Target, Peptide maturation system acyl carrier-related protein from *Ruminiclostridium cellobioparum* (possibly one domain of it): MKNILSRQSVNEKLSNIFINRFGLDLETVANEDFDRHLLGNVFRLAPRDLVYIYMDIEREFGVSIPDEAVTSGALATINGTIDLICSQLYKIEQDAV

Starting design, an antibody Fv given as heavy chain then light chain, each numbered sequentially from its own first residue: VH: QVQLQESGPGLVKPSQTLSLTCTVSGGSISGGLYLWSWIRQPPGKGLEWIGVINYAGYIYYSPSLKSRVSISWDTSKNQFSLKLSSVTPADTAVYYCARANVLLVFGSFEYWGQGTMVTVSS VL: QSALTQPPSVSGTPGQSVTISCAGANNDPGGFDLVSWYQQLPGTAPKLMIYKVSSRPSGIPDRFSGSKSGNTASLTISGLQAEDEADYYCASFSSNGDYVFGTGTKLTVL

The predicted pose of the binder on its target:
């Protein structure tokens, strides 16, 4: 059985990253805020916080985030980050077949 | 190619406000995961970070300058600006504007303006 | 936040390797894991040479290398050339999100 199956599983693992780094449980975040900029006035994360999330994602999910995903701004929001992780896990699944 | 160019007066009298503008060409100041920063260097001394405006419009200042510094941007003109109030001769420095990408170079400043010398003297 | 500590000067001869050290602040160990290095030639703006401890931007020769062990980062320049004579600054984000430069090192090529 593959380690990465669903958007909800990705959300749960990502929530653990946010708890560990910032004490922020994503279950406490309003749904409409999942599209807000992480460095904006709602979350107020610092630039280095995004770097740590980036590194934790590659380690915890076993993915390699492509430069194009970074430049498109995918990691600017929680939803963008979840979508990116799901996309990268789908590519790994395709290559294993 | 993105280019940054500082502009503003080269001579400022003590107690006045130093005001500089960085004009960005070859790329948009909004969009992407960029940091837009002011950095200065007094003659013969090291680099000192002044502050940054991030891609979400949020601003961070060096604690040592926070009481006197203001950074802003005008995305319609593709510019960001520095104001430093109540200047003294100790504020004499070359002032640089710079850009970092948060994730491609991990917040390091890969693009710099040429720098502009600002002298604070009566 | 205290500046990162660098030796004020180092020297070497053409063809040799030199190493420039950078010590993180003792009171901010979590803020010293994304070290960058800048080269500043006389009269010019700094140029990014190394980011994320050991990664080189496109166009930077591989004779410039970075490393880190504990609270000390190092820039090593192999095959030293006369044009490498410059000031070198390390930098890192502090744990508070401030960007902090090192004290600077003047490299002299003898």
């Amino acid at each position: 059985m593959k380690n990465i199956l669903s958007r909800q599983s990705v959300n749960e693992k990502l929530s653990n990253i946010f708890i560990n780094r910032f004490g922020l449980d994503l279950e406490t975040v309003a749904n409409e805020d999942f599209d807000r900029h992480l460095l904006g006035n709602v979350f107020r994360l610092a630039p280095r916080d995004l770097v740590y999330i980036y590194m934790d994602i590659e380690r915890e999910f076993g993915v390699s985030i492509p430069d194009e995903a970074v430049t498109s701004g995918a990691l600017a929001t929680i939803n963008g980050t979840i979508d990116l992780i799901c996309s990268q896990l789908y590519k790994i699944e395709q290559d294993a077949v | 190619q993105v280019q940054l160019q500082e502009s503003g007066p080269g001579l400022v009298k003590p107690s006045q406000t130093l005001s500089l503008t960085c004009t960005v060409s070859g790329g948009s100041i909004s969009g992407g995961l960029y940091l837009w920063s002011w950095i200065r260097q007094p003659p013969g001394k090291g680099l000192e970070w002044i502050g940054v405006i991030n891609y979400a419009g949020y601003i961070y200042y060096s604690p040592s300058l926070k009481s006197r510094v203001s950074i802003s941007w005008d995305t319609s003109k593709n510019q960001f600006s520095l104001k430093l109030s109540s200047v003294t001769p100790a504020d004499t420095a070359v002032y640089y504007c710079a850009r970092a990408n948060v994730l491609l170079v991990f917040g390091s400043f890969e693009y710099w303006g040429q720098g502009t010398m600002v002298t604070v003297s009566s | 936040q205290s500046a990162l500590t660098q030796p004020p000067s180092v020297s070497g001869t053409p063809g040799q390797s030199v190493t420039i050290s950078c010590a993180g602040a003792n009171n901010d160990p979590g803020g010293f894991d994304l070290v960058s290095w800048y080269q500043q030639l006389p009269g010019t703006a700094p140029k990014l040479m190394i980011y994320k401890v050991s990664s080189r931007p496109s166009g930077i020769p591989d004779r410039f290398s970075g490393s880190k062990s504990g609270n000390t980062a190092s820039l090593t320049i192999s095959g030293l050339q006369a044009e490498d004579e410059a000031d070198y600054y390390c930098a890192s984000f502090s744990s508070n999100g401030d960007y902090v430069f090192g004290t600077g090192t003047k490299l002299t090529v003898l």

Every structure and every outcome below is a prediction model's opinion of the interface, not a laboratory measurement.

## Round 1: CDR-L1 and CDR-L3

Round 1 combined light-chain Gly30Gln with light-chain Ser95Tyr, and the pair was expected to hurt binding. In the starting design, the backbone of light-chain Gly30 hydrogen-bonded to the target's Arg48, while light-chain Ser95 made only slight contact with that arginine. With both mutations, the model could not place the binder reliably, so there were no new contacts to read. Glutamine's added bulk beside the target may have been part of the trouble, but the pair cannot be separated. The starting design remained the working design.

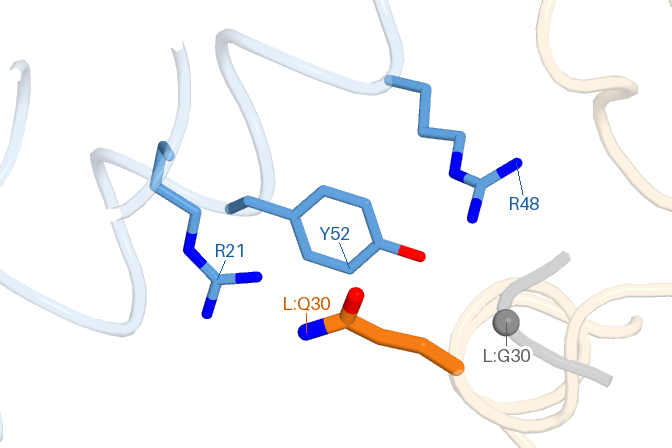
Light-chain Gly30Gln near target residues Arg21, Arg48 and Tyr52; the old side chain is gray, the new one orange and the target's residues blue. Here and below, any dashes link polar atoms that lie close in one sampled model; only those that persist from model to model count as bonds in the text.

## Round 2: CDR-L1 and CDR-L3

Light-chain Leu34Tyr and light-chain Ser94Glu came next, and predicted binding was weaker. Light-chain Leu34 had packed against the target's Val51, and the backbone of light-chain Ser94 had hydrogen-bonded to target Arg48. Again no trustworthy placement emerged. A glutamate near an arginine sounds attractive on charge alone, so the contacts leave this result unexplained. Neither mutation was kept.

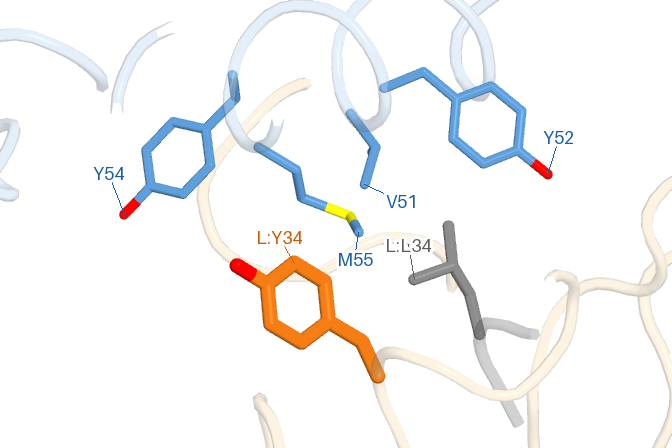
Light-chain Leu34Tyr near target residues Val51, Tyr52, Tyr54 and Met55.

## Round 3: CDR-H3 and CDR-L3

This round joined heavy-chain Val102Leu, heavy-chain Phe106Val and light-chain Gly97Tyr. The calculation disfavored the trio. Before the change, heavy-chain Val102 sat against target Pro47 and Leu50, heavy-chain Phe106 covered target Val51, Tyr54 and Met55, and light-chain Gly97 lay near target Ala46. The new interface was not predicted with confidence. Valine is much smaller than phenylalanine and may have covered less of the greasy helix surface, though three simultaneous changes prevent a firm assignment. The working design was unchanged.

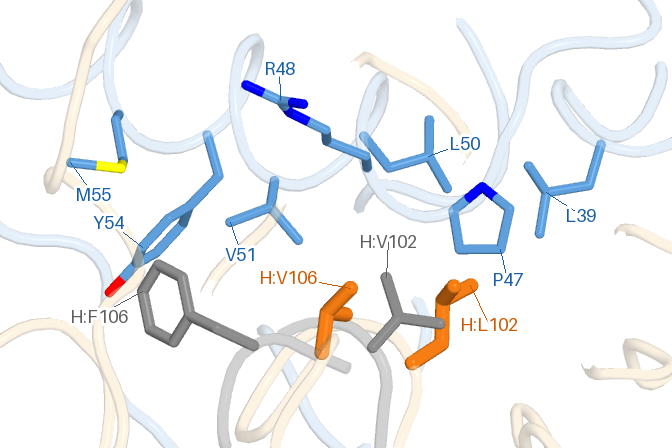
Heavy-chain Val102Leu and Phe106Val near target residues Leu39, Pro47, Arg48, Leu50, Val51, Tyr54 and Met55.

## Round 4: CDR-H2, CDR-H3 and CDR-L3

Heavy-chain Tyr55Phe, heavy-chain Phe106Leu and light-chain Gly97Asp were tried together, and they were expected to hurt. Heavy-chain Tyr55 had rested on target His37, Leu39 and Ala76; Tyr55Phe keeps the ring and removes only the hydroxyl. At position 106, leucine is greasy but lacks the aromatic ring that had met target Val51, Tyr54 and Met55, which may have mattered. The model offered no dependable pose, so blame cannot be divided. All three mutations were dropped.

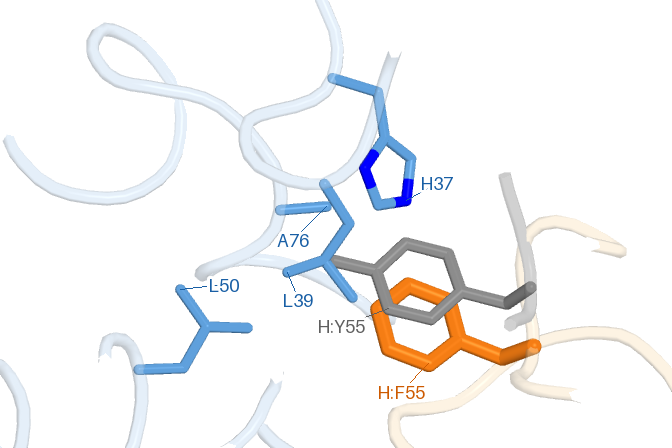
Heavy-chain Tyr55Phe near target residues His37, Leu39, Leu50 and Ala76.

## Round 5: CDR-H2 and CDR-L1

The mutations were heavy-chain Asn54Ala, heavy-chain Ala56Met and light-chain Leu34Val; predicted binding was about the same. The side chain of heavy-chain Asn54 had hydrogen-bonded to the backbone of target Leu39, and alanine made no steady contact. Heavy-chain Met56 still packed on target His37, as Ala56 had, while light-chain Val34 only grazed Val51 and Met55. Heavy-chain Tyr58 let go of target Arg44 but gained Ala46 and Pro47. These gains may have offset the losses. With no predicted advantage, the set was not carried forward.

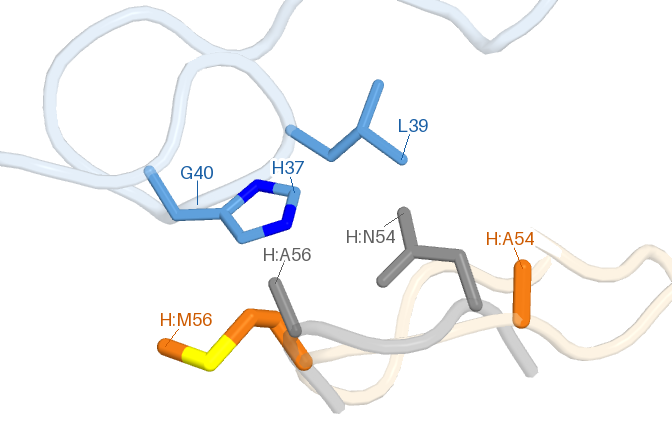
Heavy-chain Ala56Met and Asn54Ala near target residues His37, Leu39 and Gly40.

## Round 6: CDR-H2

Heavy-chain Gly57Glu was tested alone, and predicted binding was far stronger. Glycine at this position had no steady partner on the target. The new glutamate hydrogen-bonded to target Asn41, a polar match that plausibly contributed. The surroundings rearranged too: heavy-chain Leu33 reached target Leu75, and heavy-chain Tyr58 moved from Arg44 to Leu39 and Ala46. In exchange, heavy-chain Asn54 gave up its hydrogen bond to the backbone of Leu39. Heavy-chain Glu57 joined the working design.

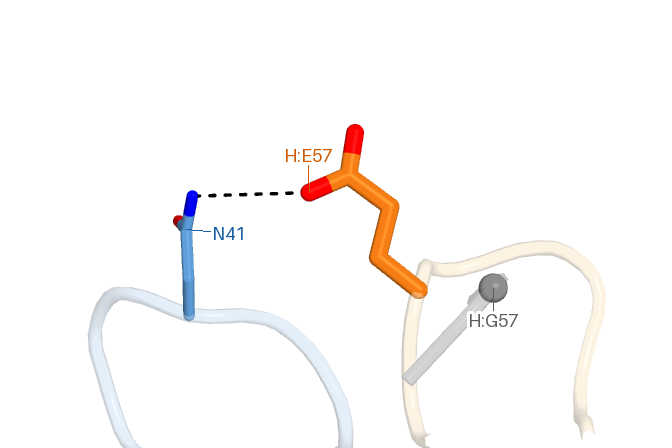
Heavy-chain Gly57Glu near target residue Asn41.

## Round 7: CDR-H3

Heavy-chain Phe106Val returned, this time by itself, and the calculation disfavored it. Phenylalanine had touched target Val51, Tyr54 and Met55; valine kept only Val51. Heavy-chain Tyr58 also lost its contact with target Leu39. The simplest inference is that valine is too small to cover what the aromatic ring covered. Because nothing else was mutated, the predicted penalty belongs to this substitution. Heavy-chain Phe106 stayed.

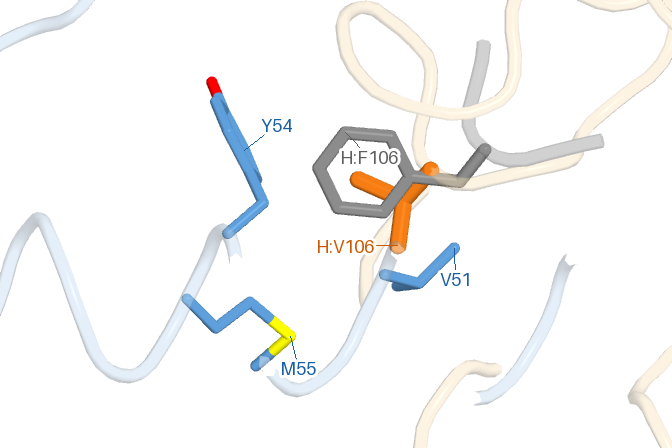
Heavy-chain Phe106Val near target residues Val51, Tyr54 and Met55.

## Round 8: CDR-L3

Light-chain Ser94Gly and light-chain Ser95Tyr were introduced together, and the pair was expected to help. Light-chain Gly94 touched target Arg48 as lightly as serine had. Light-chain Tyr95, by contrast, packed on target Ala46, Arg48 and Asp49, hydrogen-bonded to Asp49, and made a backbone-to-backbone hydrogen bond with Arg48. A large ring with a polar hydroxyl may suit this mixed patch. There were costs: heavy-chain Phe106 lost Met55, and light-chain Asp33 lost a salt bridge with Arg48. Both mutations entered the working design, although their separate contributions are unknown.

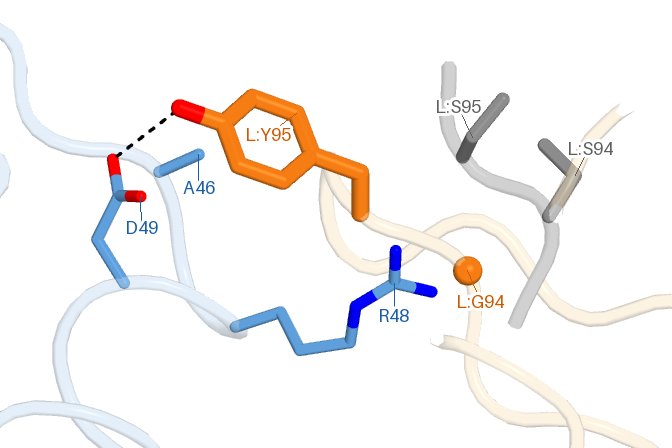
Light-chain Ser95Tyr and Ser94Gly near target residues Ala46, Arg48 and Asp49, with the old binder laid onto the new pose.

## Round 9: CDR-H1 and CDR-L1

Round 9 paired heavy-chain Leu33His with light-chain Asp28Gly, and predicted binding was far weaker. Heavy-chain Leu33 had packed on target Leu50, Leu75 and Ala76; histidine held Ala76, picked up Gly73 and lost both leucines. Light-chain Asp28 had formed a salt bridge with target Arg48, which glycine cannot replace. The whole pose shifted, with heavy-chain contacts redistributed. Losing greasy packing and a charge pair together may explain the drop, but not how much each mattered. The working design stood.

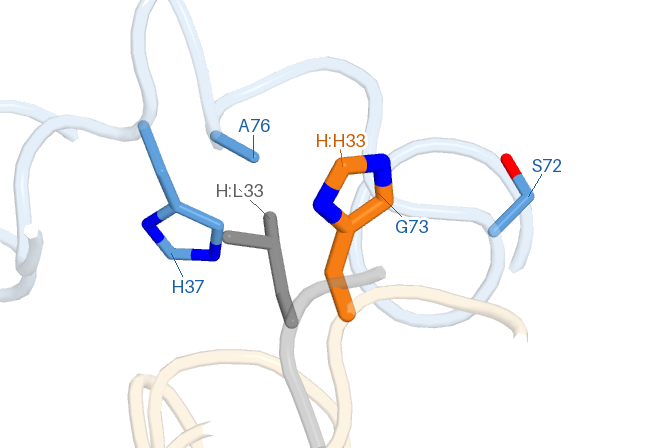
Heavy-chain Leu33His near target residues His37, Ser72, Gly73 and Ala76, with the old binder laid onto the new pose.

## Round 10: CDR-H1

Heavy-chain Gly31Ser was the sole mutation, and it was expected to hurt. Neither glycine nor serine made steady contact with the target. Elsewhere the model even showed gains: heavy-chain Val102 packed on target Leu50, and the backbone of light-chain Gly30 hydrogen-bonded to target Tyr52. The contacts therefore do not account for the verdict. Heavy-chain Gly31 was retained.

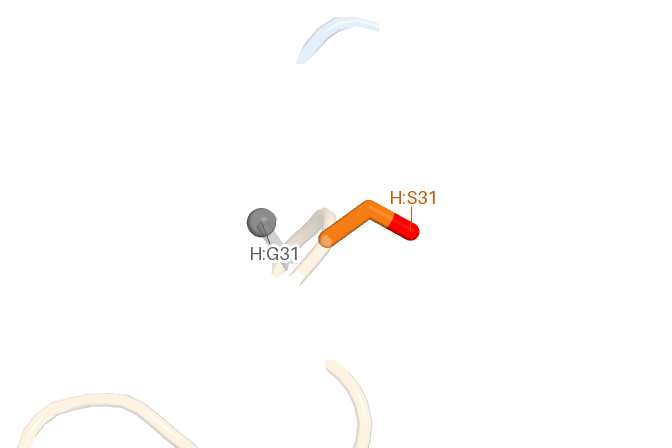
Heavy-chain Gly31Ser, with no target residue close enough to be drawn.

## Round 11: CDR-H2 and CDR-L2

With heavy-chain Tyr55Asn and light-chain Ser55Thr, predicted binding was weaker. By this stage heavy-chain Tyr55 no longer held the target steadily, and asparagine did not either; light-chain position 55 was likewise free of contact before and after. Heavy-chain Glu57 showed its hydrogen bond to target Asn41, a contact that was not steady in the working design just before, while heavy-chain Asn54 lost its packing on target Leu39. That lost packing is a possible but thin explanation. Neither mutation was adopted.

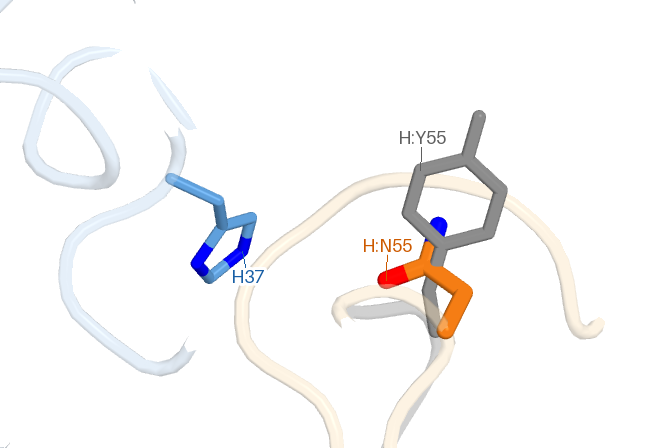
Heavy-chain Tyr55Asn near target residue His37.

## Round 12: CDR-H1 and CDR-L2

Here heavy-chain Leu33Tyr, heavy-chain Leu35Phe and light-chain Lys52Ser were combined, and the calculation strongly disfavored them. Heavy-chain Tyr33 touched target Gly73, Leu75 and Ala76 and hydrogen-bonded to the backbone of Leu75 and Ala76, but lost Leu50. Heavy-chain Phe35 kept Pro47 and added Leu39. Light-chain Ser52 gave up a slight contact with Met55. Meanwhile, the backbone of heavy-chain Gly32 lost its hydrogen bond to target His37, and heavy-chain Asn54 came off Leu39. Perhaps the larger rings crowded out neighboring contacts. More contacts at a mutated residue need not mean a better interface. The working design was unaltered.

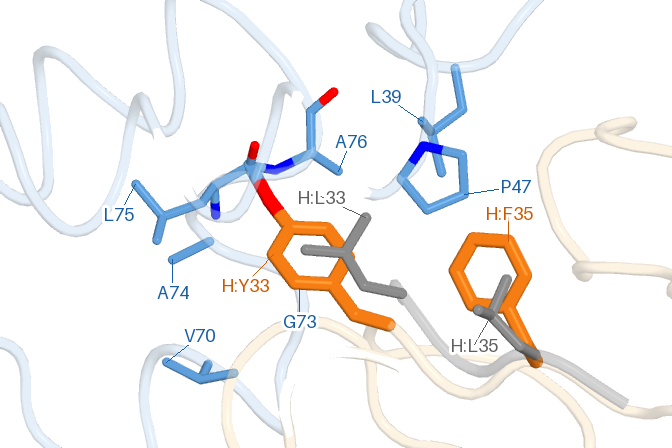
Heavy-chain Leu33Tyr and Leu35Phe near target residues Leu39, Pro47, Val70, Gly73, Ala74, Leu75 and Ala76.

## Round 13: CDR-L3

Light-chain Gly97Trp was made alone, and predicted binding was far weaker. Glycine had only brushed target Pro47, whereas tryptophan packed on Leu45 and Ala46. Yet heavy-chain Tyr58 lost target Leu39, and the backbone of heavy-chain Gly32 again lost its hydrogen bond to His37. The bulky side chain probably crowded a tight spot and cost more than it gained. Light-chain Gly97 was kept.

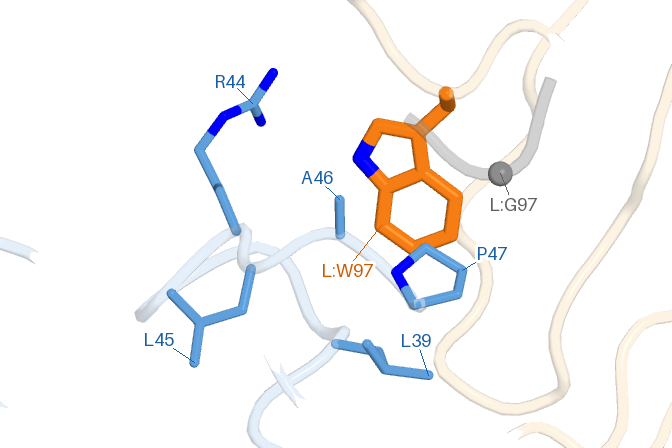
Light-chain Gly97Trp near target residues Leu39, Arg44, Leu45, Ala46 and Pro47, with the old binder laid onto the new pose.

## Round 14: CDR-H3, CDR-L1 and CDR-L3

The trio was heavy-chain Val102Ile, light-chain Leu34Phe and light-chain Asn96Gln, and it was favored by the calculation. Heavy-chain Ile102 retained target Pro47 and added Leu50. Light-chain Phe34 kept Arg48 and Val51 and extended to Tyr52 and Met55. Light-chain Gln96, like asparagine before it, barely met Ala46 and Pro47. The extra greasy surface at the first two positions may have helped, though no mutation was isolated. All three became part of the working design.

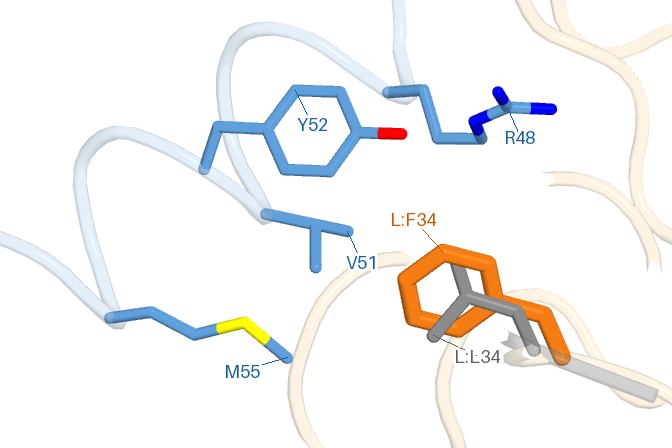
Light-chain Leu34Phe near target residues Arg48, Val51, Tyr52 and Met55.

## Round 15: CDR-H3, CDR-L1 and CDR-L3

Heavy-chain Phe106Ile, light-chain Phe34Ala and light-chain Phe93Tyr together were expected to hurt badly. Heavy-chain Ile106 held target Val51 but not Tyr54. Light-chain Ala34 lost all four of phenylalanine's partners, and light-chain Tyr93 lost its packing on Pro47 and Arg48 along with a backbone hydrogen bond to Arg48. Light-chain Tyr95 also released Ala46 and Arg48. A few new contacts, such as light-chain Phe32 on Arg48, did not compensate. Removing greasy, aromatic surface is a reasonable shared explanation. Nothing was carried forward.

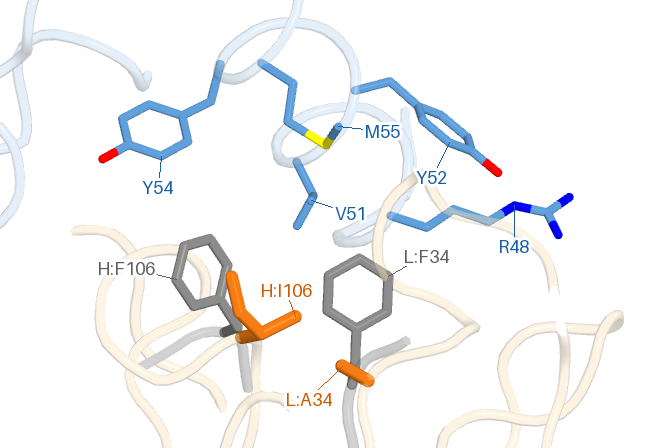
Light-chain Phe34Ala and heavy-chain Phe106Ile near target residues Arg48, Val51, Tyr52, Tyr54 and Met55.

## Round 16: CDR-H2 and CDR-H3

Heavy-chain Tyr55Asn reappeared, now beside heavy-chain Ala100Leu, and predicted binding was stronger. Neither position had steady target contact before or after, and no other contact change was seen. The interface therefore gives no reason for the gain. Tyr55Asn had been disfavored in round 11, but with a different partner and in an earlier working design, so its own effect remains open. Both mutations were accepted.

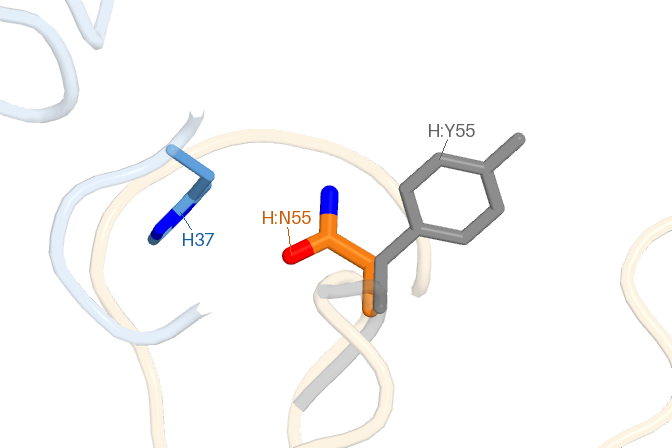
Heavy-chain Tyr55Asn near target residue His37.

## Round 17: CDR-H1, CDR-L1 and CDR-L3

Heavy-chain Tyr34Asp, light-chain Phe34Leu and light-chain Tyr95Pro formed the next set, which the calculation disfavored. Heavy-chain Tyr34 had touched target Thr71 only lightly, and aspartate lost even that. Light-chain Leu34 kept Arg48 and Val51 but not Tyr52 or Met55. Light-chain Pro95 preserved contact with Arg48, including the backbone pairing, but lost Ala46 and Asp49. The smaller light-chain residues probably covered too little of the target. The working design did not change.

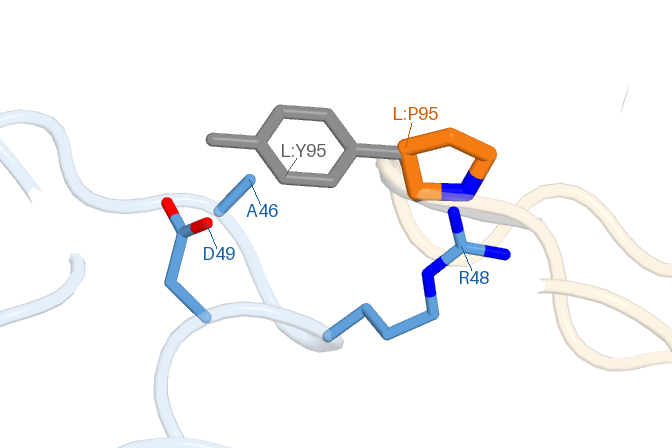
Light-chain Tyr95Pro near target residues Ala46, Arg48 and Asp49.

## Round 18: CDR-H1 and CDR-L3

Heavy-chain Leu35Pro and light-chain Tyr95Phe were combined, and predicted binding was far weaker. Heavy-chain Pro35 lost the packing on target Pro47 that leucine had supplied. Light-chain Phe95 kept all of tyrosine's packing and the backbone pairing with Arg48, losing only the hydrogen bond to Asp49, as expected without a hydroxyl. Both losses may have contributed, in unknown shares. Neither mutation was kept.

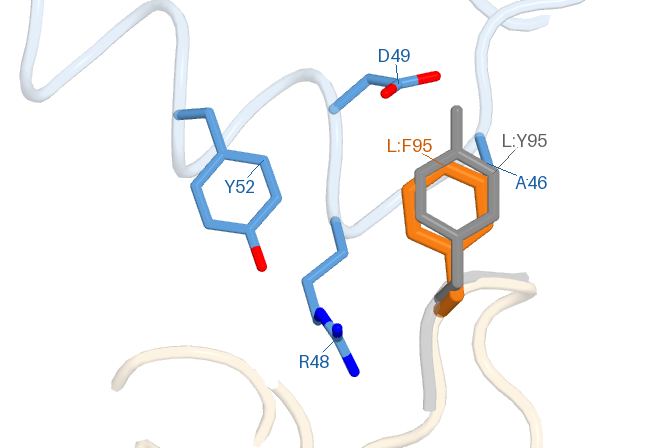
Light-chain Tyr95Phe near target residues Ala46, Arg48, Asp49 and Tyr52.

## The best design

The design from round 16 finished as the best overall, with far stronger predicted binding than the start. It carries heavy-chain Tyr55Asn, Gly57Glu, Ala100Leu and Val102Ile, and light-chain Leu34Phe, Ser94Gly, Ser95Tyr and Asn96Gln.

Final design, heavy chain then light chain: VH: QVQLQESGPGLVKPSQTLSLTCTVSGGSISGGLYLWSWIRQPPGKGLEWIGVINNAEYIYYSPSLKSRVSISWDTSKNQFSLKLSSVTPADTAVYYCARLNILLVFGSFEYWGQGTMVTVSS VL: QSALTQPPSVSGTPGQSVTISCAGANNDPGGFDFVSWYQQLPGTAPKLMIYKVSSRPSGIPDRFSGSKSGNTASLTISGLQAEDEADYYCASFGYQGDYVFGTGTKLTVL

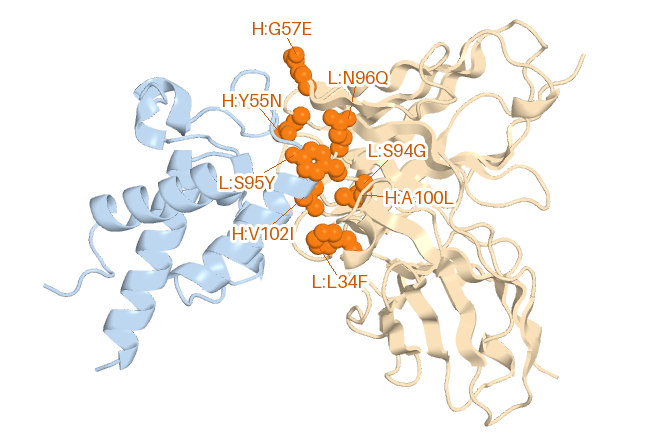
The whole final complex, with the target pale blue, the binder pale orange and the side chains that differ from the start shown as orange spheres.

## What this target wants from a binder

The predictions favor a greasy heavy-chain core. Phenylalanine at heavy-chain 106 covers target Val51, Tyr54 and Met55; valine was disfavored even alone, and leucine and isoleucine fared poorly in company. Leucines at heavy-chain 33 and 35 suit Leu75, Ala76 and Pro47, and every replacement tried there belonged to a disfavored set. Heavy-chain Leu103 and Leu104 also pack on the helices, but were never tested. Isoleucine at heavy-chain 102 looks suitable, though its benefit was not isolated.

On the light chain, an aromatic residue at 34 and tyrosine at 95 appear useful. Phenylalanine at 34 spans Arg48 to Met55, while Tyr95 combines packing with a hydrogen bond to Asp49. Phenylalanine at 93 and aspartate at 28, which pairs with Arg48, also look worth keeping. All these light-chain lessons come from combined mutations.

The clearest single gain was glutamate at heavy-chain 57, though its hydrogen bond to Asn41 came and went between models and is not among the final design's steady contacts. The predictions advise against adding tryptophan at light-chain 97 or serine at heavy-chain 31, where glycine was preferred. They also advise against trimming the large greasy side chains, and against judging a mutation only by the contacts it adds.